Side-chain replacements in a minibinder against ferric uptake regulation protein

The starting design is a 79-residue minibinder, modelled with three of its strands and their neighbouring loops lying against a largely helical surface of ferric uptake regulation protein. All structures and binding effects described here are computed estimates and would need to be confirmed by experiment.

Target sequence: MNDPERTFAEFLKSKGLKFTPERREILRVIFATHEHFDVETLFEVMKKRGERTSLATIYRLVPLLIESGMIRRATRLDGHVTYEHVFGHKPHHHLVCVKCGQIVEFRDEGIEQLLTEVCQKYDFSPIDQRLGVRGVCSSCREG

Starting design: GLLVKFRRGKNEALVFAPGNEDRPEKEEYLVVLKMDGGILLFAVDLKTGEIRFLNVDQTVDEEAESLLQEAIERLKKAL

Backbone model:
């Protein structure tokens, strides 16, 4: 099912929780942004859209979003924690510059097939796939 | 709103007033610990002493426990 709002609503219902208009708007903004975000940046985007959502409300929703599979935690090398929405997304991988934190997103069917084969070899039932490569981008190498 | 905010080394703690719409009958403060490797979230009920760790994909180490206790102490002084 490719409707994140319906899926999240069903998850909340299964836990006896409410899918309020505020929570729905948070989810909509998350899925309208780039693949990575942090809570502070999300809060500022919502404020610019005229939403009255508080930081506390967003923070309280994060664990539910992770448990439901809507987002996952991503950690940059500088220690800054971001999240990315994953529901309905094709697997993708990233390159991270250890100097400036630049992230390059990519997909590669060969890599994805190899990861599938590794999961089969170890009898692992994957939920998603994500590879990261740490290195130095051209700008940081030449600068 | 935000009741407590402080830094300890590279870590930061925020404490928010109660307002958990999922448990409106509870007076739970939200404690947010910004640490290396993640953001840790706790619901703290000062009346009963109950503390609930809200993250599903992380664990709590000794540094996080220490920072949590300091956040709770500061919350008590602010009230």
């Amino acid at each position: 099912m490719n409707d994140p709002e319906r899926t999240f609503a069903e998850f909340l219902k299964s836990k006896g929780l409410k899918f309020t208009p505020e929570r729905r708007e948070i989810l909509r903004v998350i899925f309208a942004t780039h693949e990575h975000f942090d809570v502070e940046t999300l809060f500022e985007v919502m404020k610019k859209r005229g939403e009255r959502t508080s930081l506390a409300t967003i923070y309280r929703l994060v664990p539910l979003l992770i448990e439901s599979g809507m987002i996952r935690r991503a950690t940059r090398l500088d220690g800054h924690v971001t999240y990315e929405h994953v529901f309905g997304h094709k697997p993708h991988h990233h390159l991270v510059c250890v100097k400036c934190g630049q992230i390059v997103e990519f997909r590669d069917e060969g890599i994805e097939q190899l990861l599938t084969e590794v999961c089969q070899k170890y009898d692992f039932s994957p939920i998603d796939q994500r590879l990261g490569v740490r290195g130095v981008c051209s700008s940081c190498r030449e600068g | 709103g935000l009741l407590v905010k402080f830094r300890r080394g590279k870590n930061e703690a925020l404490v928010f007033a109660p307002g958990n719409e999922d448990r409106p009958e509870k007076e739970e403060y939200l404690v947010v610990l910004k640490m290396d490797g993640g953001i840790l979230l706790f619901a703290v009920d000062l009346k009963t002493g109950e503390i609930r760790f809200l993250n599903v994909d992380q664990t709590v180490d000794e540094e996080a426990e220490s920072l949590l206790q300091e956040a709770i102490e500061r919350l008590k002084k602010a009230l």

Binder strand residues Leu14, Phe16, Val32, Ile39 and Leu41 gather around target Tyr59, while binder Leu30 rests on target Ala56 and Arg60. Salt bridges surround this patch, joining binder Glu21 and Asp22 to target Arg23, binder Lys34 to target Glu40, and binder Asp57 to target Arg73. Each trial is made from, and compared with, the best design so far, called the working design.

Trial 1. Asp22Trp and Leu30Gln together give a large predicted loss. Beforehand, loop residue Asp22 touches target Leu17 and pairs with target Arg23, and Leu30 on strand 3 covers target Ala56 and Arg60. The variant cannot be placed reliably, so its contacts are unknown. Removing the charge and making a nonpolar contact polar could both contribute.

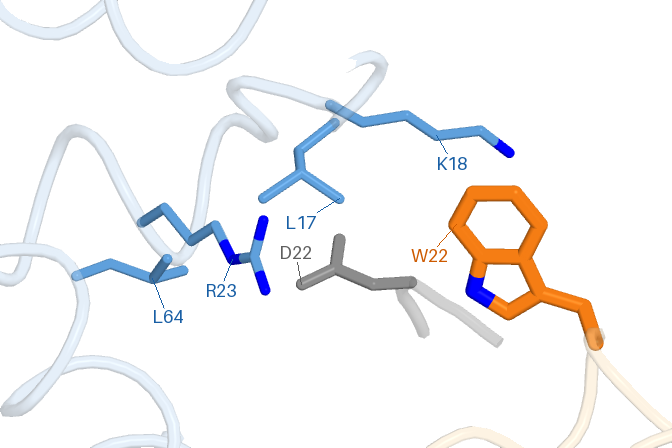
Asp22Trp, with the variant superposed on the earlier pose, showing the old side chain in gray, the new one in orange and target Leu17, Lys18, Arg23 and Leu64 in blue. Here and below, any dashes link polar atoms that lie close in one sampled model; the text counts only contacts that most of the models share.

Trial 2. Val56Tyr brings a predicted gain. Both side chains at this binder loop position lie against Ile66 and Glu67 of a target helix, and the broader ring may cover them more fully. Although binder Asp57 gives up its salt bridge to target Arg73, Tyr56 enters the working design.

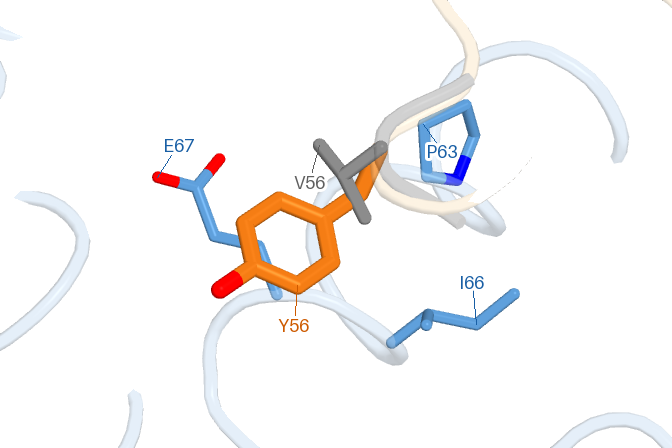
Val56Tyr beside target Pro63, Ile66 and Glu67.

Trial 3. Gln58Tyr leads to a predicted loss. The loop residue still leans on target Arg73, but binder Ile39 parts from target Tyr59, and binder Tyr56 from target Ile66. Accommodating the ring may shift the binder at the expense of those contacts.

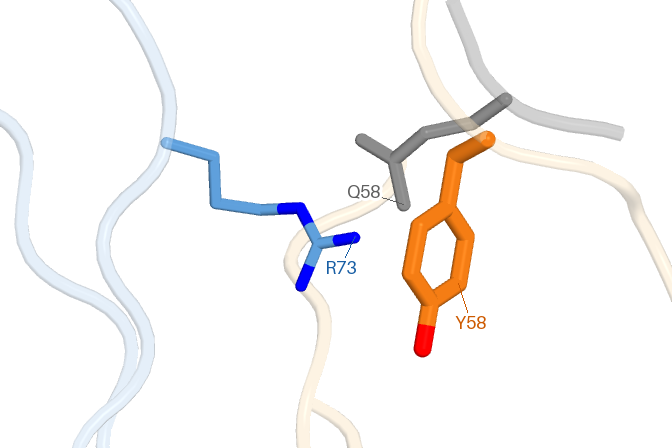
Gln58Tyr beside target Arg73.

Trial 4. For Asp57Asn, the result is a predicted loss. The loop aspartate only grazes target Ile66 and Arg73, and asparagine holds no lasting contact. Also gone are the backbone hydrogen bond from binder Ala17 to target Arg60 and the contacts of binder Ile39 and Gln58 with target Val81 and Arg73, respectively. The negative charge may help position the loop even without a salt bridge.

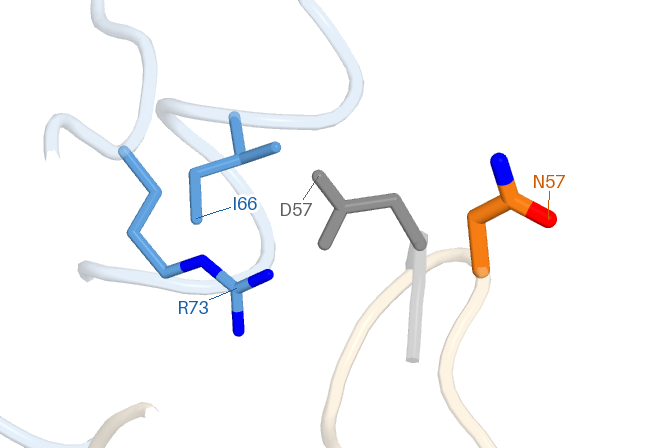
Asp57Asn near target Ile66 and Arg73.

Trial 5. Phe16Ile produces a large predicted loss. From strand 2, phenylalanine spans target Leu55, Ala56 and Tyr59, of which isoleucine reaches only Ala56. Target Arg60 also trades its backbone partner on the binder, from Ala17 to Glu28. The smaller, branched side chain apparently cannot fill the space that the flat ring occupies.

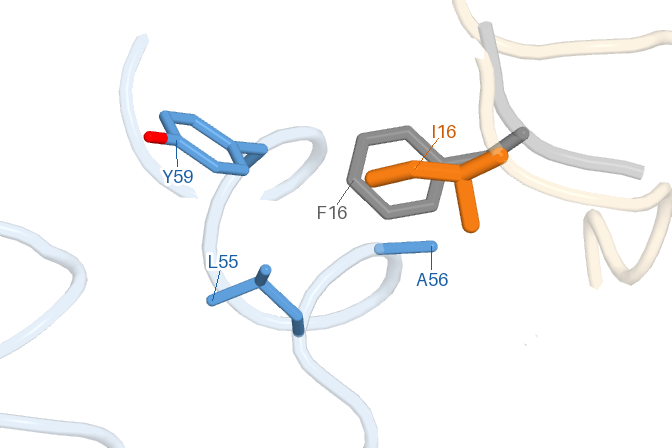
Phe16Ile with target Leu55, Ala56 and Tyr59.

Trial 6. Combining Lys34Glu with Gln58Ser gives a predicted loss. On strand 3, Glu34 keeps a hydrogen bond to target Tyr59, but the salt bridge to target Glu40 gives way to two neighbouring negative charges. Binder Ser58 hydrogen-bonds to target Arg73, where glutamine rested against it. Repulsion is a plausible cause, though neither replacement is tested alone.

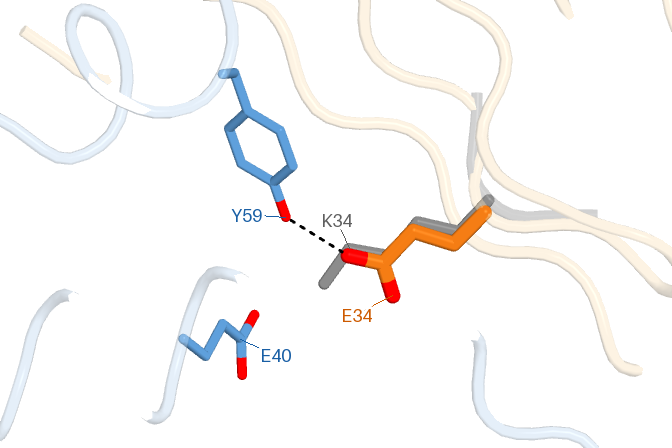
Lys34Glu with target Glu40 and Tyr59.

Trial 7. Val32Ile with Gln58Tyr results in a large predicted loss. In the working design, Val32 on strand 3 meets target Tyr59 and Gln58 meets target Arg73, but no dependable arrangement emerges for the variant. Gln58Tyr alone costs less, which suggests that the extra methyl group at position 32 is poorly accommodated, at least in this combination.

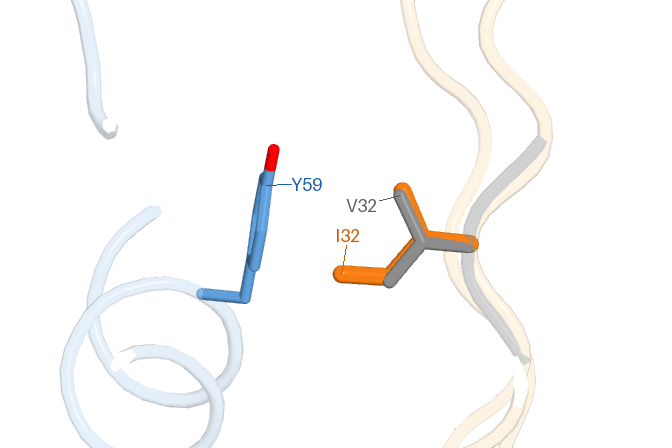
Val32Ile beside target Tyr59, with the variant superposed on the earlier pose.

Trial 8. Lys34Arg yields a predicted loss. Arginine preserves both the salt bridge to target Glu40 and the hydrogen bond to target Tyr59, so the contacts do not explain the preference for lysine.

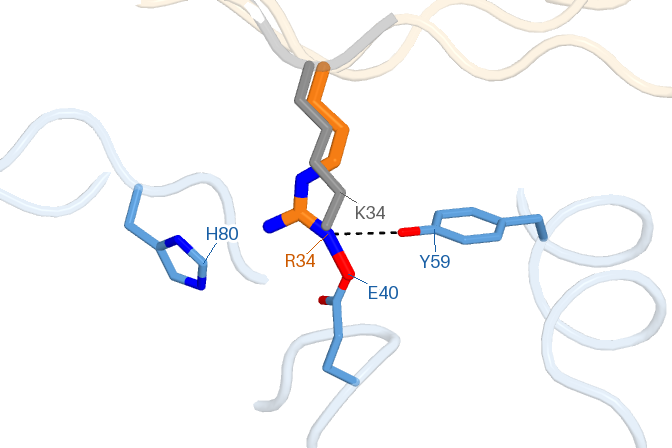
Lys34Arg near target Glu40, Tyr59 and His80.

Trial 9. Leu14Tyr and Lys34Arg together amount to a predicted loss. Leu14 on strand 2 only brushes target Tyr59, and tyrosine adds just a glancing contact with target Glu40. Binder Arg34 pairs with that glutamate but lacks the hydrogen bond to target Tyr59. Elsewhere, binder Asp57 regains its salt bridge to target Arg73, while binder Tyr56 leaves target Ile66. Since Lys34Arg is already unfavorable alone, the tyrosine evidently fails to compensate.

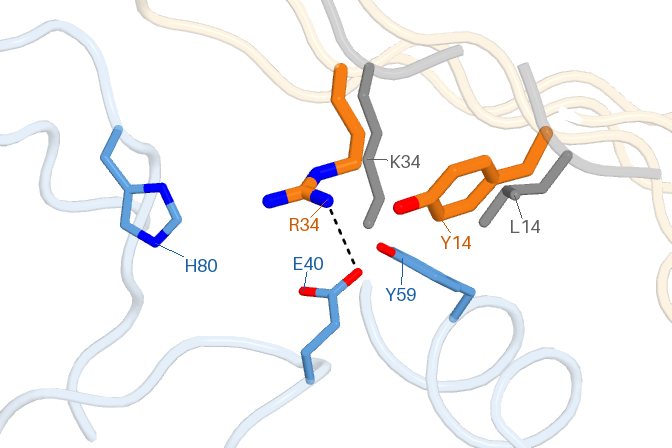
Lys34Arg and Leu14Tyr near target Glu40, Tyr59 and His80.

Trial 10. With Tyr56Phe comes a predicted loss. The ring stays on target Glu67 but no longer reaches target Ile66, and binder Ile39 separates from target Tyr59. The salt bridge from binder Asp57 to target Arg73 returns without offsetting this. The hydroxyl may help orient a ring here, although valine reaches both helix residues without one.

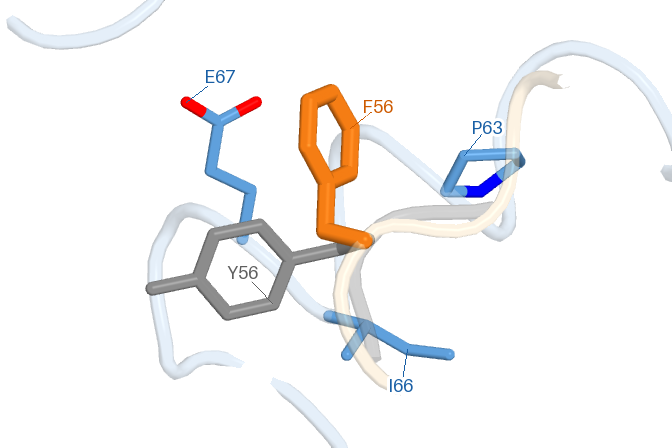
Tyr56Phe beside target Pro63, Ile66 and Glu67.

Trial 11. Gly37Tyr gives a predicted loss. The backbone of this loop glycine hydrogen-bonds to target Arg73, whereas tyrosine merely skims target Arg76 and Val81. Glycine can adopt backbone angles that strain other residues, and the bond may depend on that freedom.

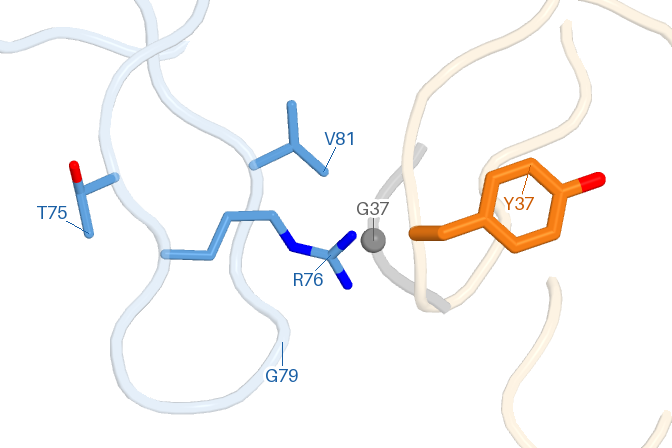
Gly37Tyr among target Thr75, Arg76, Gly79 and Val81.

Trial 12. Gly38Arg yields a predicted gain and joins the working design. This strand 4 position has only marginal contact with target Val81 before and after, so the contacts leave the improvement unexplained.

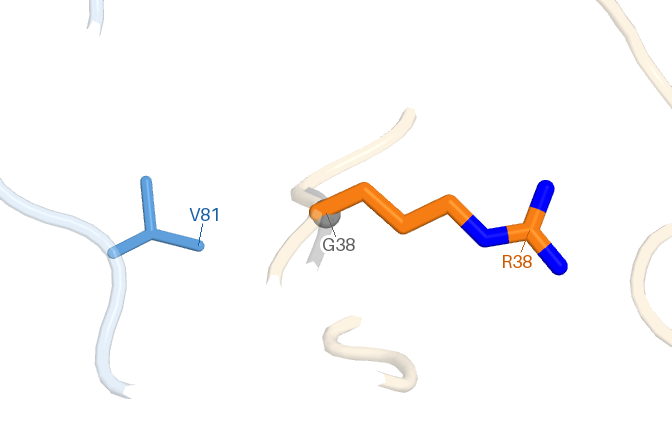
Gly38Arg near target Val81.

Trial 13. Pairing Pro18Leu with Leu30Asp causes a large predicted loss. Binder Asp30 forms a salt bridge with target Arg60 in place of leucine's packing on target Ala56 and Arg60, and loop position 18 loses its faint contact with that arginine. Binder Glu21 and Leu41 also stop packing against target Arg23 and Tyr59, respectively. Both polar replacements of Leu30 thus accompany large losses, suggesting a need for nonpolar surface, though each comes with a second change.

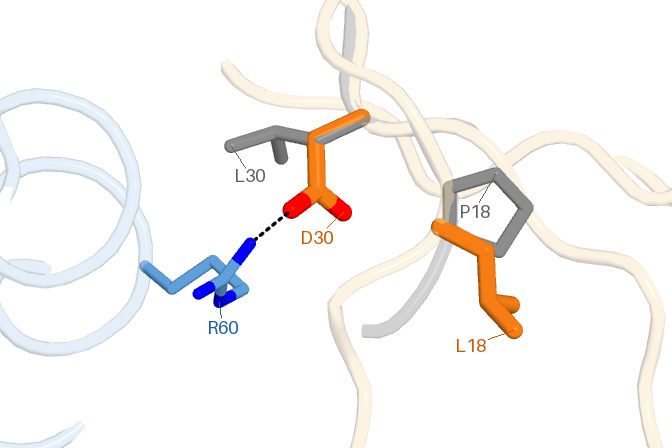
Leu30Asp and Pro18Leu around target Arg60, with the old binder superposed on the new pose.

Trial 14. Asp36Pro and Tyr56Val together produce a predicted gain, and both are carried forward. In its loop, Asp36 has no persistent target contact, while proline lightly touches target Gly79. Binder Val56 rests on target Ile66 and Glu67, as tyrosine did. Because tyrosine is preferred in trial 2, proline may be helping by stiffening the loop beside binder Gly37, but its effect is not isolated.

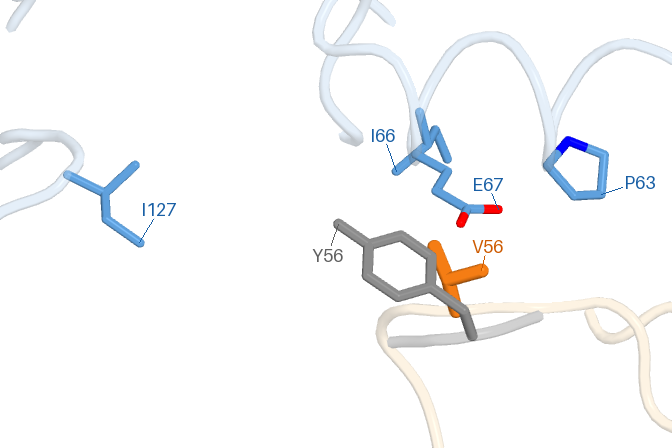
Tyr56Val with target Pro63, Ile66, Glu67 and Ile127.

Trial 15. Leu41Lys brings a large predicted loss. From strand 4, lysine still lies against target Tyr59 and Pro63, but the salt bridge between binder Asp57 and target Arg73, present again in the working design, disappears. The likely cost is placing a charge in a nonpolar patch with no acidic partner.

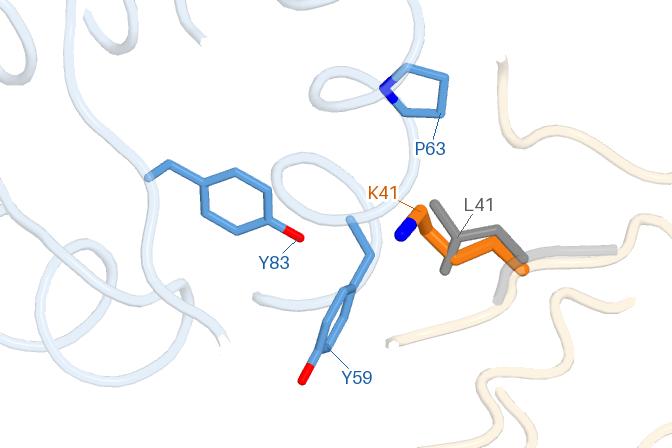
Leu41Lys with target Tyr59, Pro63 and Tyr83.

Trial 16. Ile39Val leaves predicted binding essentially unchanged and is not adopted. The shorter strand 4 side chain keeps target Val81 but loses target Tyr59, and the backbone of binder Gly37 drops a hydrogen bond to target Thr75. Binder Leu14 now settles against target Tyr59, which may compensate.

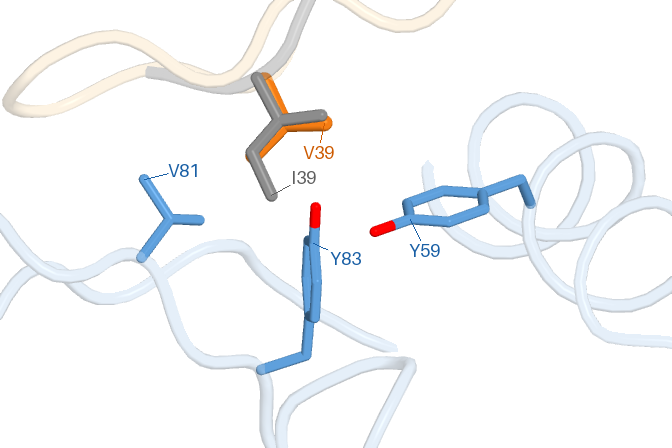
Ile39Val with target Tyr59, Val81 and Tyr83.

The best design overall is that of trial 14, a large predicted gain over the start with a confidently modelled interface. Because position 56 has returned to valine, it differs from the start only by Asp36Pro and Gly38Arg.

Final design: GLLVKFRRGKNEALVFAPGNEDRPEKEEYLVVLKMPGRILLFAVDLKTGEIRFLNVDQTVDEEAESLLQEAIERLKKAL

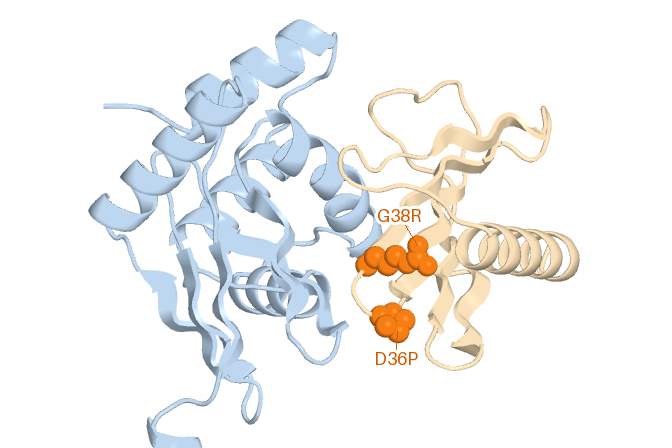
The final complex, with the target in pale blue, the binder in pale orange and the side chains that differ from the start as orange spheres.

Against this target, the predictions favor a nonpolar strand surface over the helix bearing target Leu55, Ala56, Tyr59 and Pro63. The clearest preferences on the binder are an aromatic ring at position 16 and uncharged, aliphatic leucine at 41. Leu30 and Val32 also appear worth keeping, on the evidence of paired replacements, while position 39 accepts isoleucine or valine.

Around that patch, the predictions favor binder Lys34 opposite target Glu40, binder Asp57 and Gln58 by target Arg73 and, less certainly, acidic residues by target Arg23. Binder position 56 suits valine or tyrosine, both of which reach target Ile66 and Glu67. The preferred binder segment Pro36, Gly37 and Arg38 has the glycine backbone hydrogen-bonded to target Arg73, Thr75 and Gly79. The predictions argue against polar or charged groups in the central patch, an acid facing target Glu40, and bulky rings at binder positions 37 and 58. They also caution that a new salt bridge need not repay lost packing, and that even a conservative exchange such as lysine to arginine can carry a cost.